Engineer: A methionine on a strand marks this site on the DUF1840 domain-containing protein from Thiomicrospira, with a nanobody as binder.

The target is MIRFKTKNHADVVMHDGIAQTLIKKMGASGTIPSALDHGMLVEAIEKLSKAAQQPSAQATPQQEAVNLSQRAQPLLELLEAARDNNESVMWQKTNSF

The starting nanobody is EVQLVESGGGLVQAGGSLRLFCAASGFTSDDFFTAWLRQAPGKRREWVALITSDGRTSYADSVKDRFTISRDNAKNTVSLQMNSLKPEDTAIYFCARFEFDGTTLWGQGTQVTVSS

Modelled complex:
């Protein structure tokens, strides 16, 4: 499980595979642990939102039974909250919720 | 206010080594990440290496096995050992601290130039 944290929003926790996919869609390297400064969040939100709205990315779901739009929404909300509060976002591996 | 000061940058030939230092002064918290990022001319700032307060590390694929991040608890410093340097490692290297309260602190940056 990967936990995403920011100060003024509830944590977002998701499975490692989907988390790494979404992190790469934000334009980050996919490394865990990592973080984004508030100044990096505008671009990360744009890239993730664009990727989540591409139906062709979901056209071959043989290894993934995941709608990226649905899985990305909680993370997008956390990123937007951090952006709006000029705060950073951090994520790391966790064994608990 | 916590301040970060980078040092150790310079000019080095390809294949050489440098060690960067990031010294923190002022407030110390228990729950933070310290990271090194870099920015080459005309490129966006990219993530390089990160260490948690409890010592977990991560590295960008481009520097894995060549760079080592470590911290010295007694001196409140984090260092980046850079080995087998390549011209593409040329950049301004920034130290950043990501605090649990959502604050990010940045150093001024230190230039690393790797000549071929």
């Amino acid at each position: 499980m990967i936990r995403f944290k920011t100060k003024n929003h509830a944590d977002v926790v998701m499975h490692d595979g989907i988390a790494q996919t979404l992190i790469k869609k934000m334009g980050a390297s996919g490394t865990i642990p990592s973080a984004l400064d508030h100044g990096m969040l505008v671009e990360a939100i744009e890239k993730l939102s664009k990727a989540a709205q591409q139906p062709s990315a979901q056209a071959t779901p043989q290894q993934e039974a995941v709608n990226l739009s649905q899985r990305a929404q909680p993370l997008l909300e956390l990123l937007e909250a951090a952006r709006d509060n000029n705060e950073s976002v951090m994520w790391q591996k966790t064994n608990s919720f | 206010e916590v301040q970060l000061v980078e040092s150790g940058g310079g000019l080095v030939q390809a294949g050489g080594s440098l060690r960067l230092f990031c010294a923190a002064s002022g407030f110390t918290s228990d729950d933070f990440f310290t990271a090194w990022l870099r920015q080459a001319p005309g490129k966006r700032r990219e993530w390089v290496a990160l260490i948690t307060s409890d010592g977990r590390t991560s590295y960008a694929d481009s520097v894995k096995d060549r760079f080592t991040i470590s911290r010295d608890n007694a001196k409140n410093t984090v260092s980046l050992q850079m080995n087998s340097l390549k011209p593409e490692d040329t950049a301004i290297y920034f130290c950043a601290r990501f605090e649990f309260d959502g604050t990010t602190l940045w150093g001024q940056g230190t230039q690393v130039t790797v000549s071929s």

Analyst: That is target M90, with numbering sequential along each chain. Structures and effects alike are computed, with no experimental confirmation.

Engineer: The first candidate has D31N, F33Y and D54E. Binder F33 in CDR1 rests on target P33, S34, M90 and Q92, while neither aspartate makes steady contact. Would dropping it mean missing a better binder?

Analyst: No, predicted binding is about the same, so the parent stays. Y33 keeps M90 and hydrogen-bonds to Q92 but loses its other packing, perhaps an even trade. N31 and E54 make no steady contact.

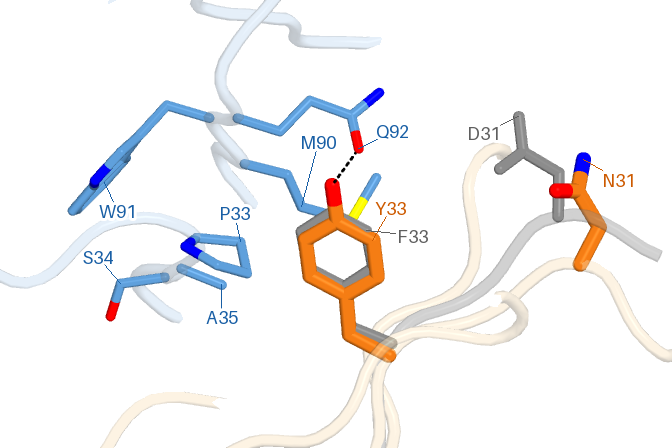
Binder F33Y and D31N near target M90 and Q92, with old side chains gray, new ones orange and target residues blue. Each close-up shows one of several predicted models, with close polar atoms joined by dashes; the description keeps to bonds found in a majority of the models.

Engineer: Binder Y59 grazes target T31, E99 brushes S88 and M90, and T103 brushes S88. Do Y59E, E99N and T103E gain affinity?

Analyst: No, predicted affinity is essentially unchanged. The replacements remain marginal, though binder T104 gains a hydrogen bond to target S88. These positions seem tolerant.

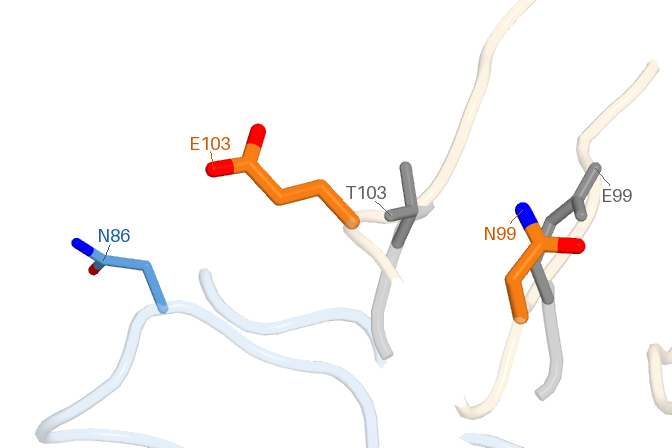
Binder E99N and T103E with target N86.

Engineer: Binder R56 in CDR2 hydrogen-bonds to target Q92. Were the binder to change it along with F33 and Y59, as F33E, R56Y and Y59W, how would it fare?

Analyst: Likely worse than the parent, with no reliable pose. A charge replacing the ring against target M90 may be costly, though the changes aren't separated.

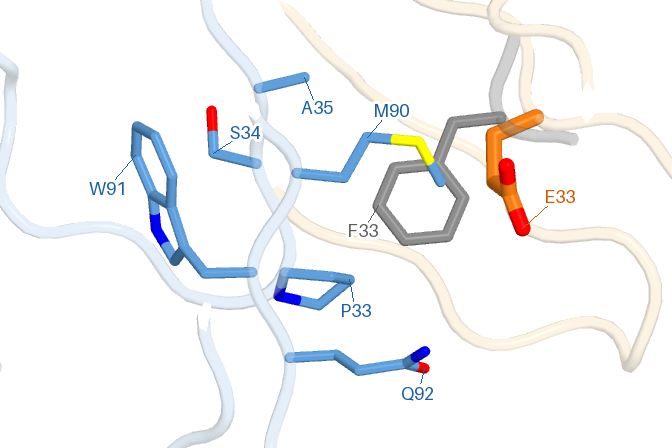
Binder F33E on the parent's pose, near target P33, M90 and Q92.

Engineer: In CDR3, F98 lies against target A35, L36, D37, S88 and M90, G102 hydrogen-bonds through its backbone to S88, and T103 brushes it. Label F98V, G102V and T103I as gain, loss or neutral.

Analyst: A predicted loss, with placement uncertain. Valine probably cannot fill the ring's space, and branching at 102 may distort the loop.

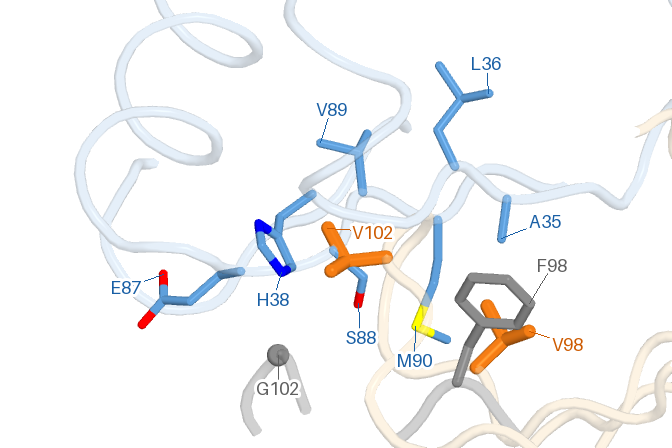
Binder F98V and G102V on the parent's pose, near target A35, S88 and M90.

Engineer: I'm tempted to drop D54E, R56E and E99M. Binder D54 has no steady partner, R56 bonds to target Q92, and E99 skims S88 and M90. Would I miss a better binder?

Analyst: Yes, it is predicted to bind better and becomes the parent. All the new side chains touch only lightly, and binder F33 loses target P33, so contacts don't explain it. Acidic CDR2 residues might suit nearby target K93.

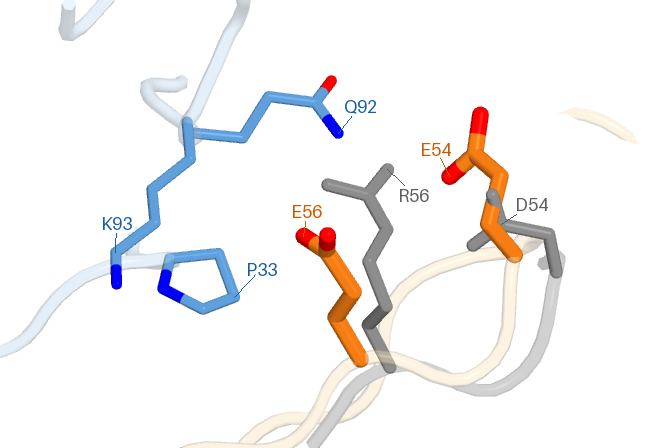
Binder R56E and D54E near target P33, Q92 and K93.

Engineer: Binder S58 hydrogen-bonds to the target P33 backbone, F98 covers A35 through D37 and M90, and G102 holds S88. Do S58N, F98Y and G102S improve affinity?

Analyst: No, predicted affinity falls sharply, and the pose is unresolved. Each adds bulk at a close contact, so any could be responsible.

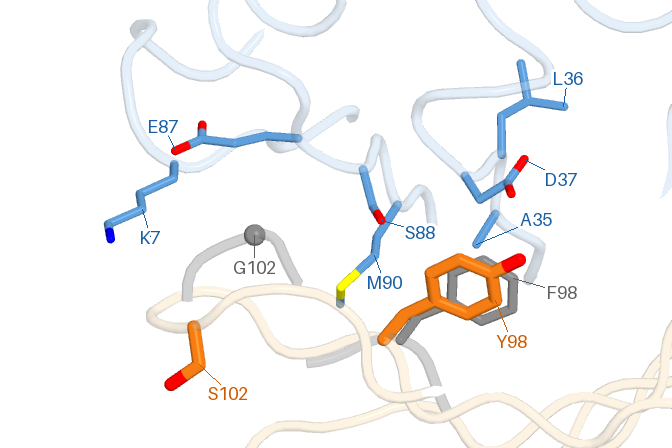
Binder F98Y and G102S near target A35, D37, S88 and M90.

Engineer: Binder F100 shares target M90 with F98, and D101 grazes K7. How would F98Y, F100A and D101E fare?

Analyst: Likely far worse than the parent, without a dependable pose. Alanine removes hydrophobic cover, and the tyrosine hydroxyl may fit poorly.

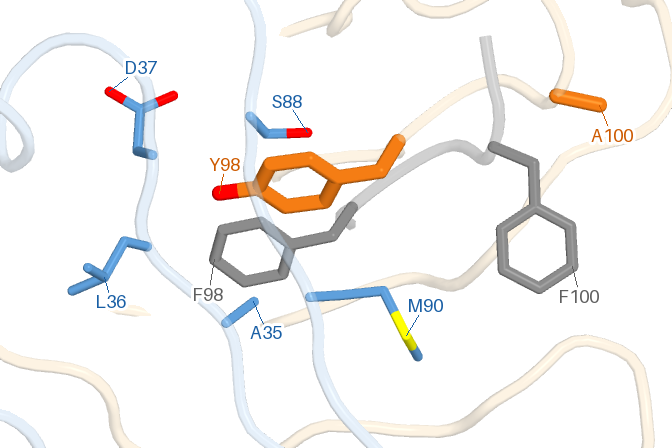
Binder F98Y and F100A near target A35, D37 and M90.

Engineer: Binder E54 brushes target Q92, E56 brushes P33 and Q92, and M99 brushes S88 and M90. How would you label E54D, E56S and M99E?

Analyst: A predicted loss. S56 packs against target P33, while the others still touch lightly. This largely undoes the parent's changes, supporting that set without singling out a member.

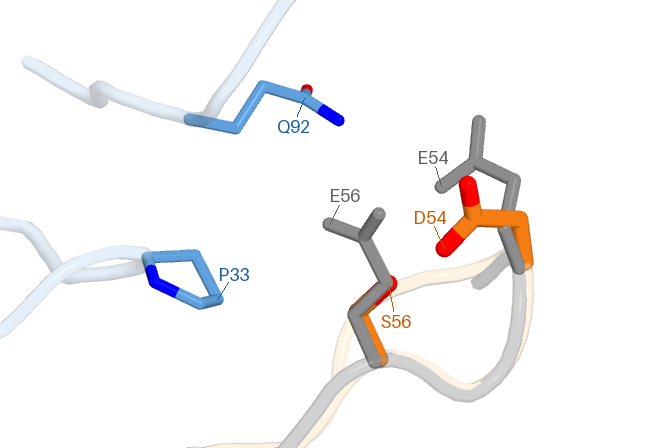
Binder E56S and E54D near target P33 and Q92.

Engineer: Binder L50 sits on target P33 and S34, S58 bonds to the P33 backbone, and Y59 grazes T31. Would dropping L50Y, S58N and Y59N cost me a better binder?

Analyst: No, predicted binding declines steeply, with no trustworthy pose. Larger residues at 50 and 58 may crowd the proline.

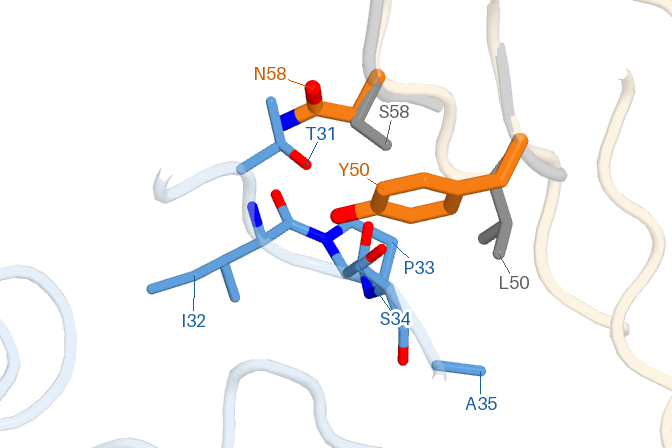
Binder L50Y and S58N on the parent's pose, near target P33 and S34.

Engineer: Binder T104 packs against and hydrogen-bonds to target D37, while F98 and F100 meet M90. Do F98Y, F100V and T104Q raise affinity?

Analyst: No, modelled affinity drops greatly, and placement is unclear. Glutamine may overreach D37. F98Y recurs in large losses, which is suspicious, but it never appears alone.

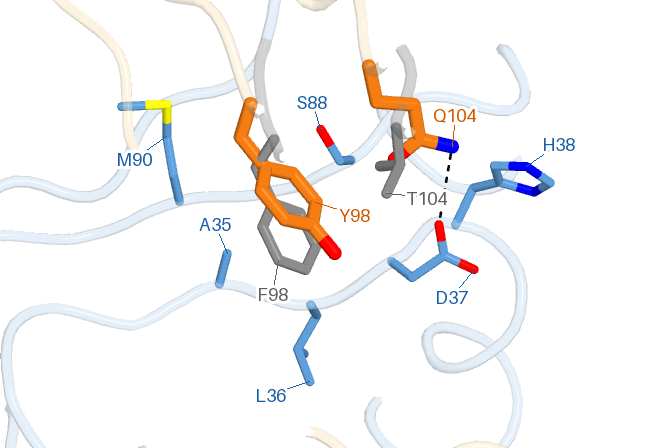
Binder F98Y and T104Q near target L36, D37 and M90.

Engineer: Binder F33 rests on target S34, M90 and Q92, F100 on M90, and T103 skims S88. How would F33Y, F100L and T103S compare?

Analyst: Likely better, making this the parent. Y33 packs against target M90 and Q92 and hydrogen-bonds to Q92, while L100 and S103 touch lightly. Binder W47 gains target M40, and binder R44 leaves the like-charged target K47. The hydroxyl may help, although F33Y also appeared in a neutral candidate.

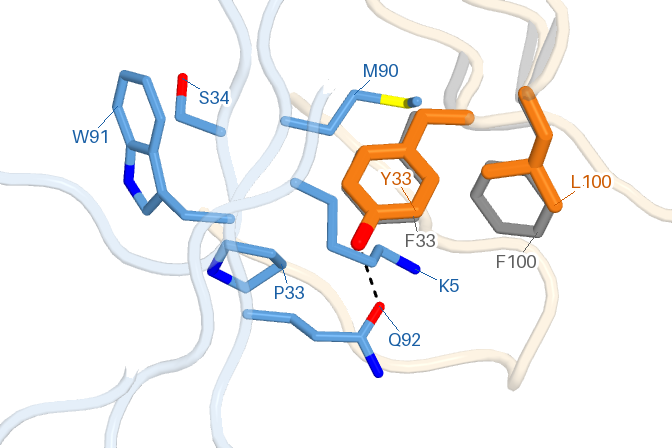
Binder F33Y and F100L near target K5, M90 and Q92.

Engineer: Binder D30 and D31 lack steady contacts, and L100 grazes target K5, K7 and M90. Are D30S, D31N and L100F a gain, loss or neutral?

Analyst: A large predicted loss. F100 packs on target M90 again, and S30 and N31 find no steady partner, so contacts don't explain it. Removing both negative charges might matter near the target's lysines.

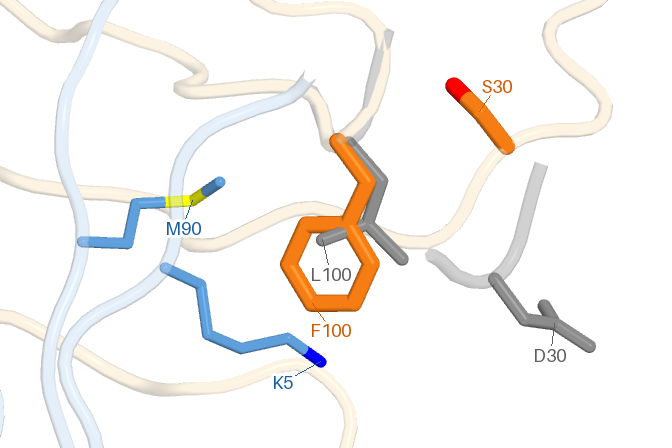
Binder L100F and D30S with target K5 and M90.

Engineer: Binder Y33 engages target M90 and Q92, S58 holds P33, and D101 brushes K7 and E87. Would discarding Y33D, S58D and D101N forfeit a better binder?

Analyst: No, expected binding is far weaker, and the pose is uncertain. Carboxylates probably suit neither the methionine nor the proline.

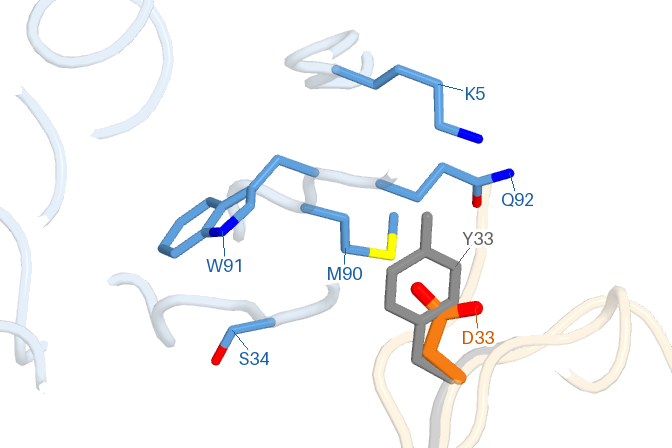
Binder Y33D on the parent's pose, near target M90 and Q92.

Engineer: Binder Y33 and F98 press on target M90, and L100 skims it. Are Y33R, F98W and L100W gain-of-affinity changes?

Analyst: No, predicted affinity is much lower, with no convincing pose. The tryptophans may overfill the space, and arginine brings charge to a hydrophobic contact.

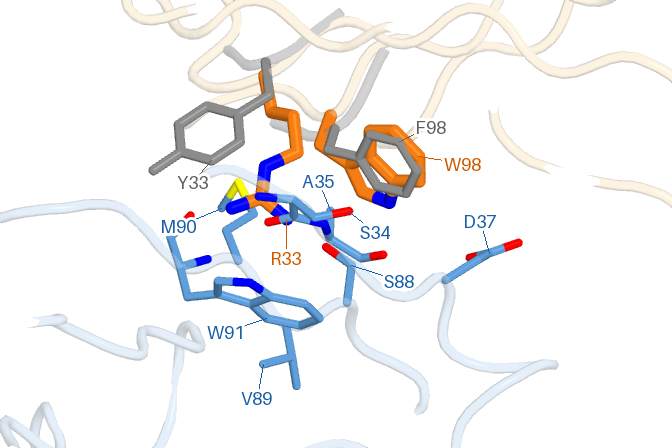
Binder Y33R and F98W on the parent's pose, near target A35, D37 and M90.

Engineer: Binder D30 and T34 have no steady target contact, and L100 grazes target K5, K7 and M90. How would D30S, T34A and L100F fare?

Analyst: Likely better, and this becomes the parent. F100 packs on target M90, while S30 and A34 make no steady contact. D30S and L100F also appeared in a large loss, so the difference lies in keeping D31, adding T34A, or both. Alanine might subtly reposition binder Y33.

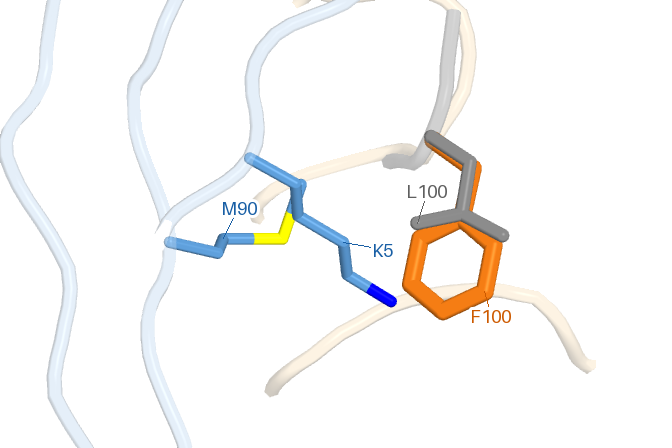
Binder L100F with target K5 and M90.

Engineer: Binder Y33 engages target M90 and Q92, F100 meets M90, and G102 bonds to S88. What label goes on Y33N, F100Y and G102D?

Analyst: A large predicted loss, without a settled pose. Asparagine gives up the ring, and aspartate may disrupt the glycine's backbone pairing.

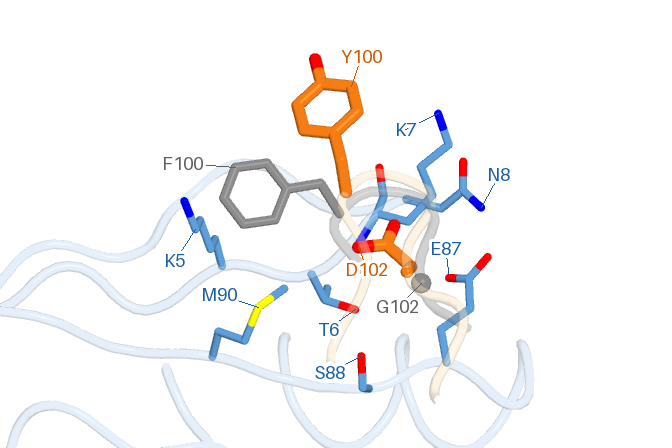
Binder G102D and F100Y on the parent's pose, near target K7, S88 and M90.

Engineer: Which design is best overall?

Analyst: The current parent, carrying D30S, F33Y, T34A, D54E, R56E, E99M and T103S. It has a confident modelled interface and far better predicted binding than the start.

Its sequence is EVQLVESGGGLVQAGGSLRLFCAASGFTSSDFYAAWLRQAPGKRREWVALITSEGETSYADSVKDRFTISRDNAKNTVSLQMNSLKPEDTAIYFCARFMFDGSTLWGQGTQVTVSS

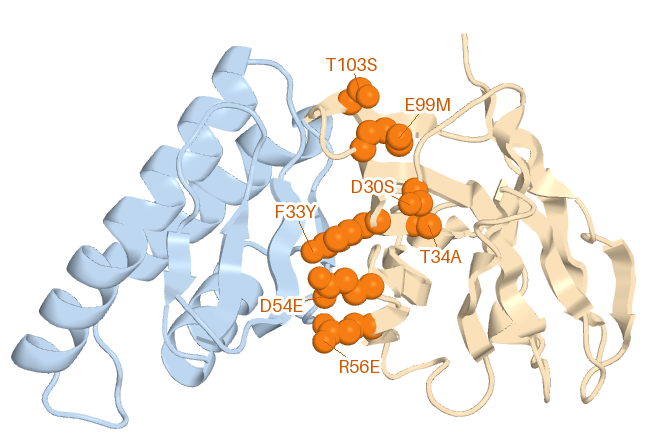
The final complex, with the target pale blue, the binder pale orange and side chains differing from the start as orange spheres.

Engineer: What does this target want from a binder?

Analyst: The predictions favor aromatic cover for target M90 from binder Y33, F98 and F100, with leucine tolerated at 100. Target Q92 takes hydrogen bonds from binder Y33 and E54, and target P33 suits compact L50, T52 and S58. Binder G102 pairs with the target S88 backbone, and binder T104 and W106 hydrogen-bond to target D37. In the framework, W47 packs on target M40 and R44 forms a salt bridge with target E43.

They disfavor charged or small polar residues at binder 33, replacing F98 or G102, enlarging S58, and removing both D30 and D31. Those changes all came in groups, so each warning remains an inference.